# Fitting a minibinder to Dictyostelium profilin

A protein surface mixes oily side chains with polar and charged ones, and a binder has to displace water from the first kind without leaving the second short of partners. Here the surface belonged to profilin, an actin-binding protein from Dictyostelium, and the binder was a 64-residue helical miniprotein.

Target sequence: MVAINEAFIKTNILDQNVNYIDACIIGAPEKICLGKSNNFQISNEEVKKVTEVFTLFRDAPIVIGGKSYTRTKSTASYIIAKHDTTGIALFQNNMGLIAIARYLDGTIEQENILKTLQHTILKALA

Starting binder: MSLAERAEKALDKVEKDPSAIAEYKDDLIEMLEKEGFPGFDPEMIVYMANEPKIRKRVIDFLKQ

A model of the two together, with the target as the first chain:
């Protein structure tokens, strides 16, 4: 697995659109943040809960950085949610990686967000 | 032939000749989605075929 550090997050997520705010990648089996952009705020307790949002409590809000995001789309592999003007997207694969990105809501097409996250966690397998 | 063997043979052909993706894409995308790798498109499959470490991890997962 490549080093999932700030530079990896910047190159593969933040640089893809100026309207991305910050991002991270979670290891679901380990329940840890594997890497994040400098400004991404997520507590250890929030990381643990994020590993459960795709199977348990599918209608519950997503709490990250102490902010509660209301889901507008929720599937087994991805979630789209928002809080005020901030959107958040989560994407997971079966190899235990979850990519999370925050962005200015309504400014990036959802299909492009999901492709960006999917490509990022595929590249993280290197 | 197992799923992993089918995937590996298809990826070998795509690595050697990217135009072969047209023959295998629908089967590979469907198989990958069913096995928990949703959202692949042909470009990602060609990329994976040419990335030995990524390819090995995915193939090893399919062997489970």
């Amino acid at each position: 697995m490549v080093a999932i550090n700030e530079a990896f997050i910047k190159t593969n997520i933040l640089d893809q659109n100026v309207n991305y705010i910050d991002a991270c990648i979670i290891g679901a089996p380990e329940k840890i943040c594997l890497g994040k952009s400098n400004n991404f705020q997520i507590s250890n307790e929030e990381v643990k809960k994020v590993t459960e949002v795709f199977t348990l409590f599918r209608d519950a809000p997503i709490v990250i950085g102490g902010k509660s995001y209301t889901r507008t789309k929720s599937t087994a592999s991805y979630i789209i949610a928002k809080h005020d003007t901030t959107g958040i997207a989560l994407f997971q694969n079966n190899m235990g990686l979850i990519a999370i990105a925050r962005y200015l809501d309504g400014t990036i097409e959802q299909e492009n967000i999901l492709k960006t996250l999917q490509h990022t966690i595929l590249k993280a397998l290197a | 032939m197992s799923l992993a063997e089918r995937a590996e043979k298809a990826l070998d052909k795509v690595e050697k000749d990217p135009s072969a993706i047209a023959e295998y894409k629908d089967d590979l995308i469907e198989m990958l989605e069913k096995e928990g790798f949703p959202g692949f498109d042909p470009e990602m499959i060609v990329y994976m075929a040419n990335e030995p470490k990524i390819r090995k991890r995915v193939i090893d997962f399919l062997k489970q």

All structures and binding effects below were computed, and only experiments could confirm them. The starting binder had no reliable predicted position on the target. Each round made substitutions in the best design so far and was compared with it.

## Round 1: F40→P

Once F40→P was introduced into a binder loop, the predicted interaction with profilin weakened. Proline removed an aromatic ring and a backbone NH while restricting the loop. Neither version docked convincingly, so the loss could not be traced to a contact.

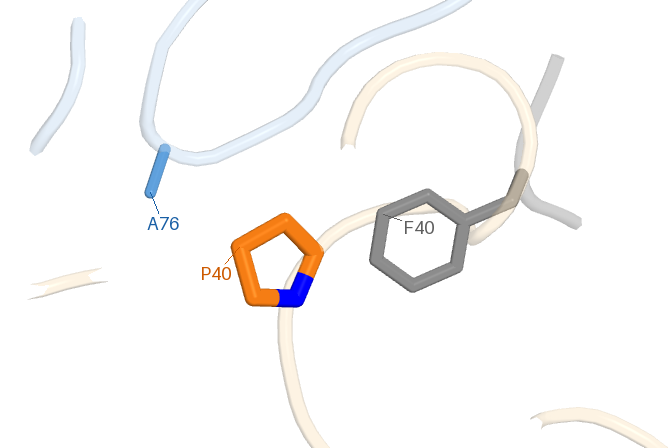
Binder F40→P near target A76, with the old binder laid onto the new pose; in close-ups the old side chain is gray, the new one orange and target residues blue. Dashes in these pictures mark polar contacts in a single prediction; the text counts only contacts that most of the models share.

## Round 2: P38→Y, M44→K, K53→R

Under P38→Y, M44→K and K53→R, the computed affinity moved downward. The binder gained an aromatic ring in the loop and a positive charge in helix 3, and exchanged one basic residue for another in helix 4. Its placement stayed uncertain, and no single substitution could be blamed.

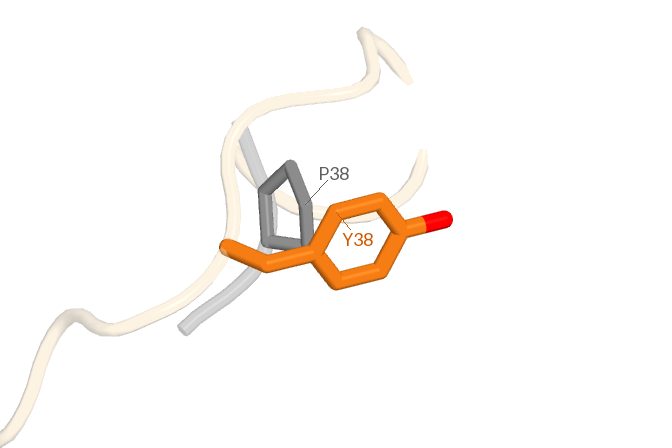
Binder P38→Y, old binder overlaid on the new pose, with no target residue close enough to draw.

## Round 3: P38→H, Y47→R, R57→Y

The variant with P38→H, Y47→R and R57→Y was predicted to bind less tightly than the best design so far. Besides putting a polar ring in the loop, it traded a tyrosine and an arginine between binder helices 3 and 4. There were no dependable contacts to explain the decline.

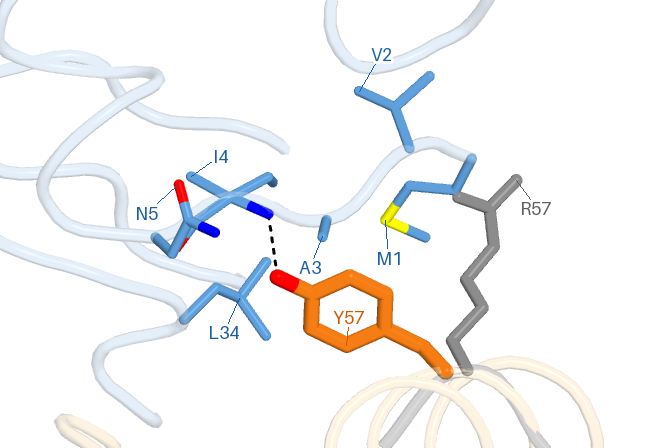
Binder R57→Y near target M1, V2, A3, I4, N5 and L34, old binder overlaid on the new pose.

## Round 4: M44→V

The M44→V variant was modelled as a worse binder than the best design so far. Valine kept this helix 3 position nonpolar, but it is shorter than methionine and less comfortable in a helix. Either property might have mattered, though no settled pose emerged to distinguish them.

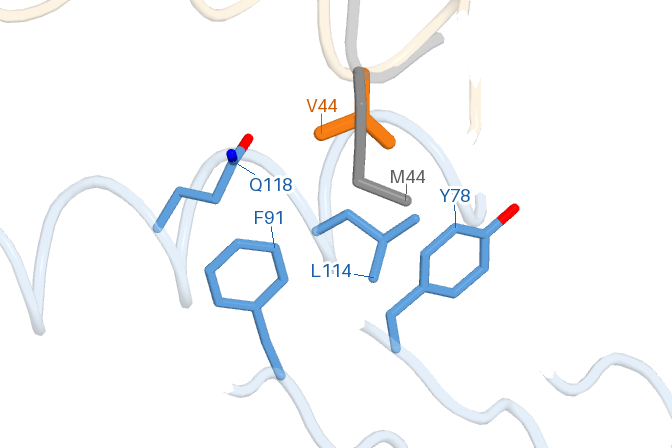
Binder M44→V near target Y78, F91, L114 and Q118, old binder overlaid on the new pose.

## Round 5: F40→L, M44→E

It appeared that F40→L with M44→E left predicted affinity lower. The binder loop retained a smaller hydrophobic side chain, while helix 3 acquired a carboxylate, which is costly to bury. The model again found no clear docking, leaving the cause open.

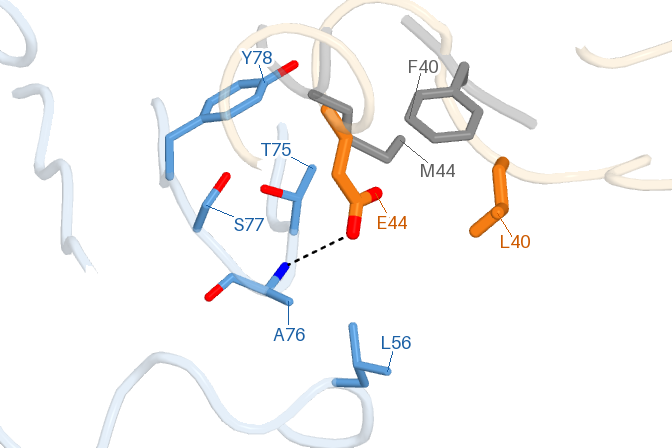
Binder F40→L and M44→E near target L56, T75, A76, S77 and Y78, old binder overlaid on the new pose.

## Round 6: F40→I

With F40→I, the computed interface was about as good as that of the best design so far. Whereas F40 had no assignable contacts, binder I40 rested against target Q118 and hydrogen-bonded to it through the backbone. That foothold brought no clear advantage, and the starting sequence was retained.

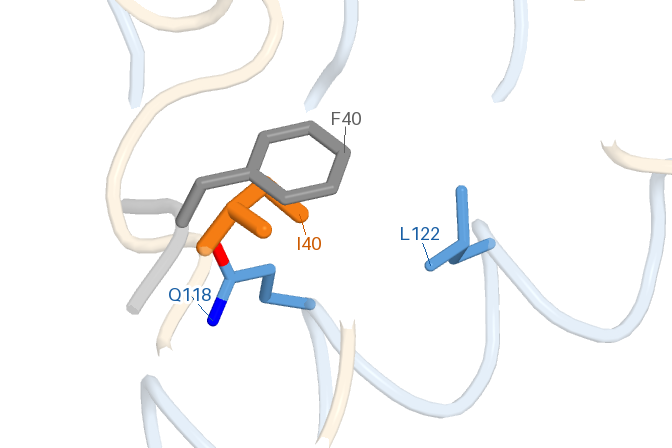
Binder F40→I beside target Q118 and L122.

## Round 7: F61→Y

Once F61→Y was introduced, the modelled interaction weakened. The only addition was a hydroxyl on a ring in binder helix 4. Such a group needs water or a hydrogen-bond partner, but without a trustworthy pose its surroundings were unknown.

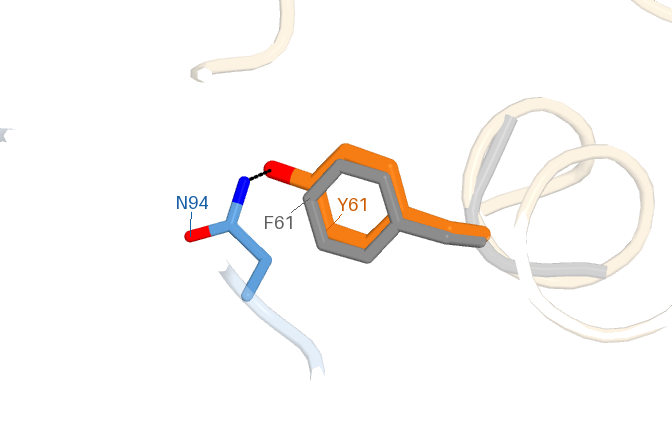
Binder F61→Y near target N94, old binder overlaid on the new pose.

## Round 8: E35→R, F40→A, Y47→F

Under E35→R, F40→A and Y47→F, predicted affinity fell. These reversed a charge in binder helix 2, removed a ring from the loop and took a hydroxyl off helix 3. The complex remained poorly defined, and their effects could not be separated.

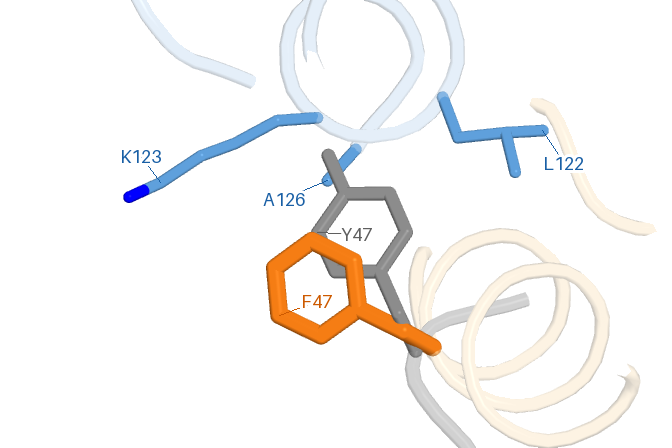
Binder Y47→F near target L122, K123 and A126, old binder overlaid on the new pose.

## Round 9: P38→L, M44→L, M48→I

The variant with P38→L, M44→L and M48→I was predicted to bind far more tightly than the best design so far, and a well-defined complex appeared. In the binder loop, L38 nestled against target Y78 and F91, both on strands, and against Q118 on a helix. Its backbone also hydrogen-bonded to Q118. From binder helix 3, L44 lay against target H119 and L122, and I48 joined it on L122.

Branched hydrocarbon side chains plausibly suited these aromatic and aliphatic surfaces, and replacing proline may have let the loop adjust. The gain belonged to the three substitutions as a group, and all were carried forward.

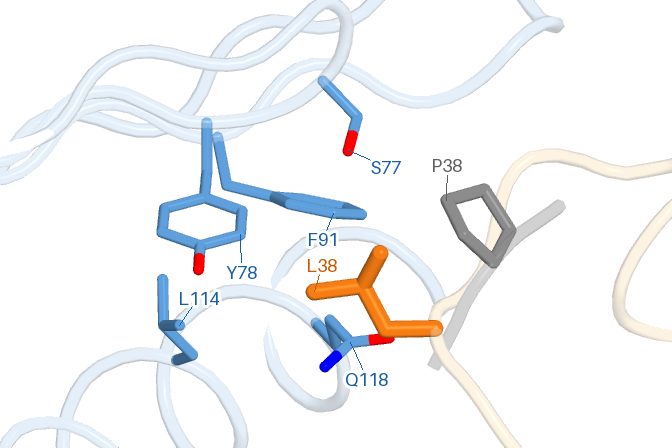
Binder P38→L among target S77, Y78, F91, L114 and Q118.

## Round 10: F37→T

The F37→T variant was computed to be a better binder than the best design so far. In the binder loop, F37 had pressed against target F91, Q118, I121 and L122, whereas T37 only grazed Q118. New contacts formed elsewhere: the backbone of binder E33 hydrogen-bonded to target N94, binder E35 met target M95, and binder E43 met target H119.

The ring may have propped the proteins apart, so that a smaller residue let its neighbours settle. A side chain with many contacts was evidently not always an asset. T37 was kept.

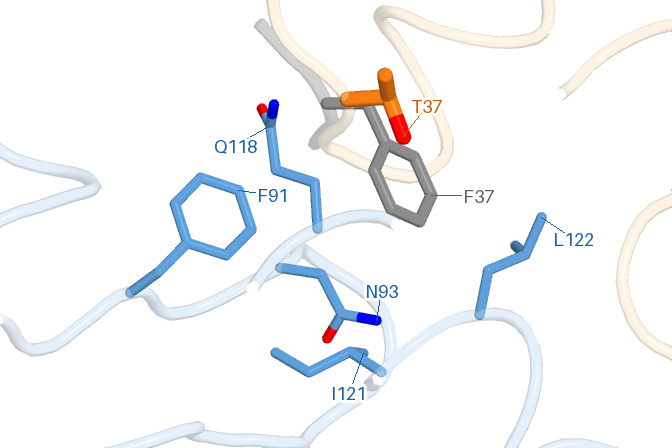
Binder F37→T beside target F91, N93, Q118, I121 and L122.

## Round 11: E35→L, R55→K

Together, E35→L and R55→K appeared to leave predicted affinity higher. Like the glutamate before it, L35 in binder helix 2 lay against target M95 and made a backbone-to-backbone hydrogen bond with target N94. Position 55 in helix 4 had no lasting target contact with either side chain. Binder L38 additionally reached target L114, while binder E33 lost its bond to N94 and binder D41 stopped packing against target H119.

Leucine is a more natural neighbour for methionine than a carboxylate is, which could explain the gain, but it was not tested alone. Both substitutions were carried forward.

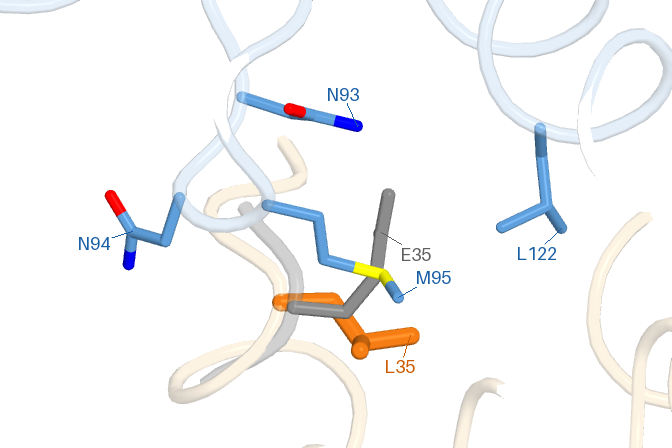
Binder E35→L beside target N93, N94, M95 and L122.

## Round 12: D41→G, I54→Y

With D41→G and I54→Y, the computed interface was far poorer than that of the best design so far. D41 in the binder loop had hydrogen-bonded to target H119, and I54 in helix 4 had fitted against target L122, K123, L125 and A126. The variant no longer docked reliably. Glycine may have cost the bond and loosened the loop, or tyrosine may have overfilled the space, so the pair was discarded without a single culprit.

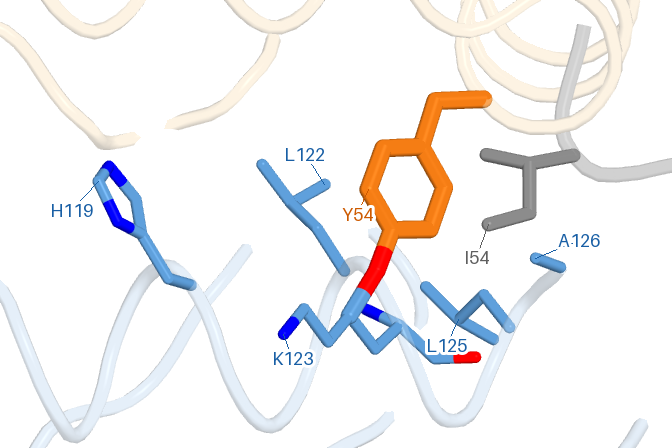
Binder I54→Y beside target H119, L122, K123, L125 and A126.

## Round 13: L38→A, D41→P

Once L38→A and D41→P were introduced, the predicted interaction weakened sharply. Binder A38 preserved the backbone hydrogen bond to target Q118 but gave up the packing against Y78, F91, L114 and Q118. Binder P41 lost the bond to target H119. Farther away, binder I54 withdrew from target K123 and L125, and binder R57 from L125. The two loop changes seemed to unsettle helix 4 as well, and neither was kept.

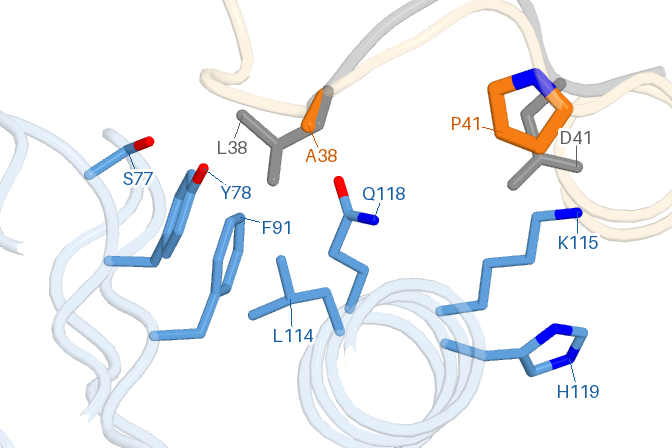
Binder L38→A and D41→P near target Y78, F91, L114, K115, Q118 and H119.

## Round 14: V58→K

Under V58→K, the modelled affinity dropped steeply. V58 in binder helix 4 had only brushed target M95 and L122, yet with lysine the pose became unreliable. A long, charged side chain probably could not be accommodated beside these nonpolar residues. Even a lightly contacting position could be restrictive, and valine stayed.

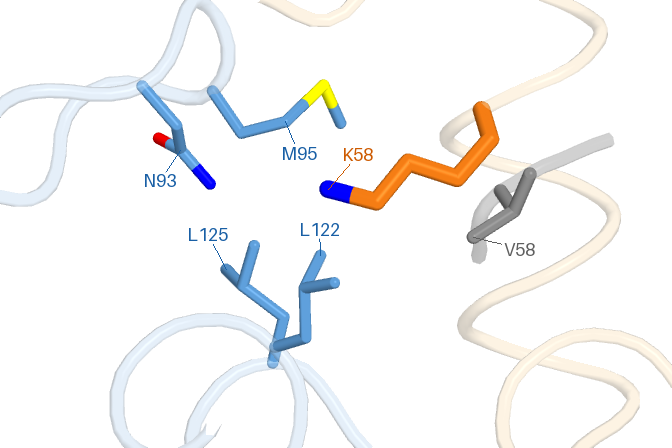
Binder V58→K near target N93, M95, L122 and L125.

## Round 15: L38→V

The L38→V variant was predicted to bind less tightly than the best design so far. Binder V38 still touched target Y78 and F91 and kept the backbone bond to Q118, but it no longer packed against L114 or Q118. Binder I54 also lost contact with target L122. This single substitution suggested that leucine's reach mattered along with its hydrophobicity, and L38 was retained.

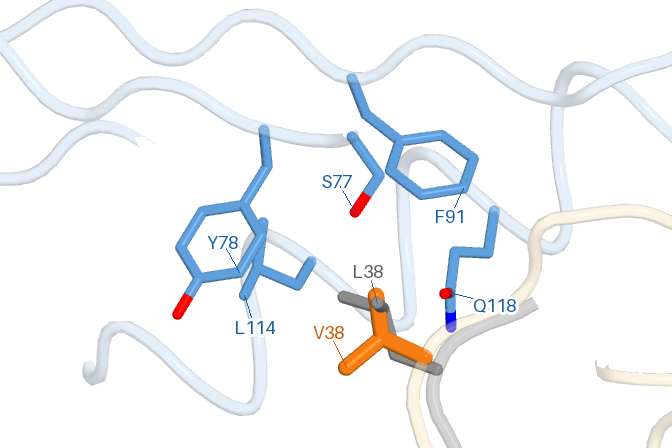
Binder L38→V among target S77, Y78, F91, L114 and Q118.

## Round 16: E15→K

The E15→K variant was computed to be about as good a binder as the best design so far. Neither residue at this helix 1 position made a persistent target contact, which probably explained why reversing the charge mattered little. Binder I54 lost its contact with target K123 at no evident cost. The substitution was not adopted.

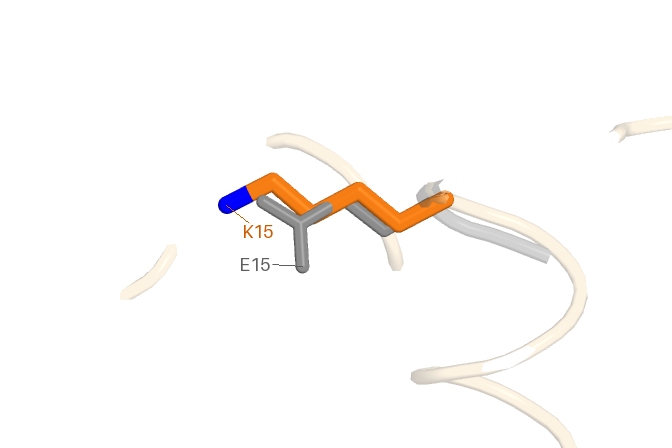
Binder E15→K, with no target residue close enough to draw.

## Round 17: L35→Y, G36→A

It appeared that L35→Y with G36→A left predicted affinity far lower. Binder L35 had lain against target M95 with its backbone bonded to N94, while G36 in the adjoining loop had skimmed target F91, Q92, N93 and N94. Enlarging both left no credible pose. Crowding was a plausible cause, as was losing a backbone turn that glycine makes easily, and the pair was dropped.

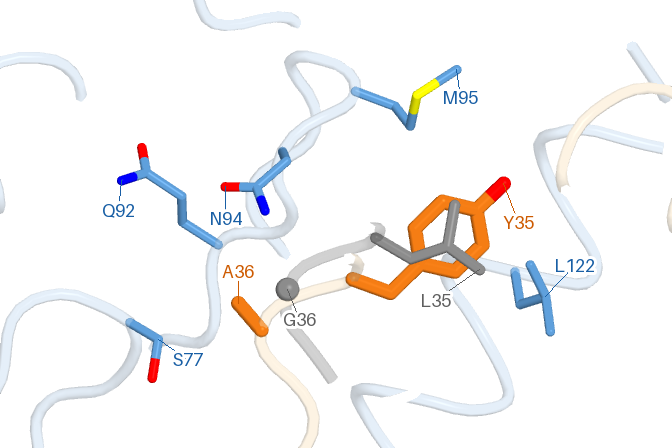
Binder L35→Y and G36→A near target S77, Q92, N94, M95 and L122.

## Round 18: G36→Y, V58→F

With G36→Y and V58→F, the computed interface was far worse than that of the best design so far. Two small binder residues, one skirting target F91 through N94 and the other close to M95 and L122, became large aromatics, and the defined pose disappeared. Either ring may have been too bulky, and neither was kept.

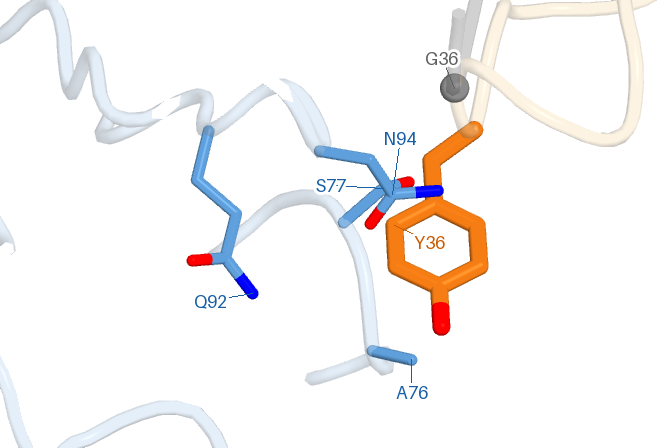
Binder G36→Y near target A76, S77, Q92 and N94.

## The resulting design

The best design overall came from round 11. It carried E35→L, F37→T, P38→L, M44→L, M48→I and R55→K, and was predicted to bind far better than the start, with a well-defined interface.

Final binder: MSLAERAEKALDKVEKDPSAIAEYKDDLIEMLEKLGTLGFDPELIVYIANEPKIKKRVIDFLKQ

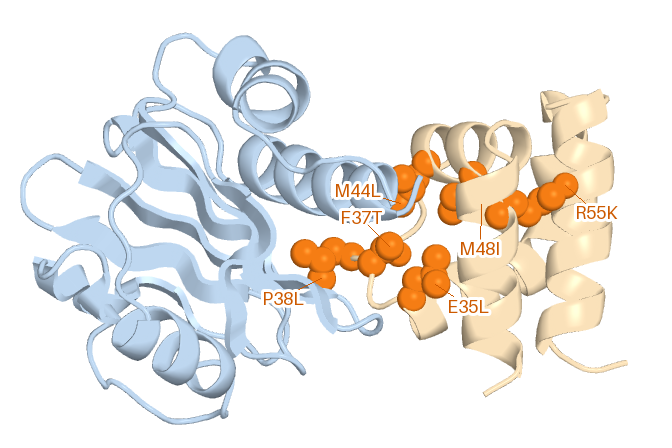
The final complex, with the target pale blue, the binder pale orange and side chains that differ from the start as orange spheres.

## What this target wants

The predictions favored medium-sized aliphatic side chains at the centre of the interface. Binder L38 covered target Y78, F91, L114 and Q118, where valine fell short. Binder L44, I48 and I54 gathered around target L122, and binder L35 covered target M95.

Hydrogen bonds framed this packing. The binder backbone at K34 and L35 engaged target N94, and at L38 engaged Q118. Binder D41 bonded to target H119, and binder R57 to the backbone of target L125. Binder E43, Y47, K53 and F61 completed the rim against target H119, K123, A126 and the N94–M95 loop, respectively, though their individual worth in this pose went untested.

The predictions also favored small residues at close approaches: threonine over phenylalanine at binder position 37, and valine over lysine at 58. They argued against shortening L38 and, less directly because the substitutions came in pairs, against replacing D41, enlarging G36, or putting aromatic rings at 35, 54 or 58.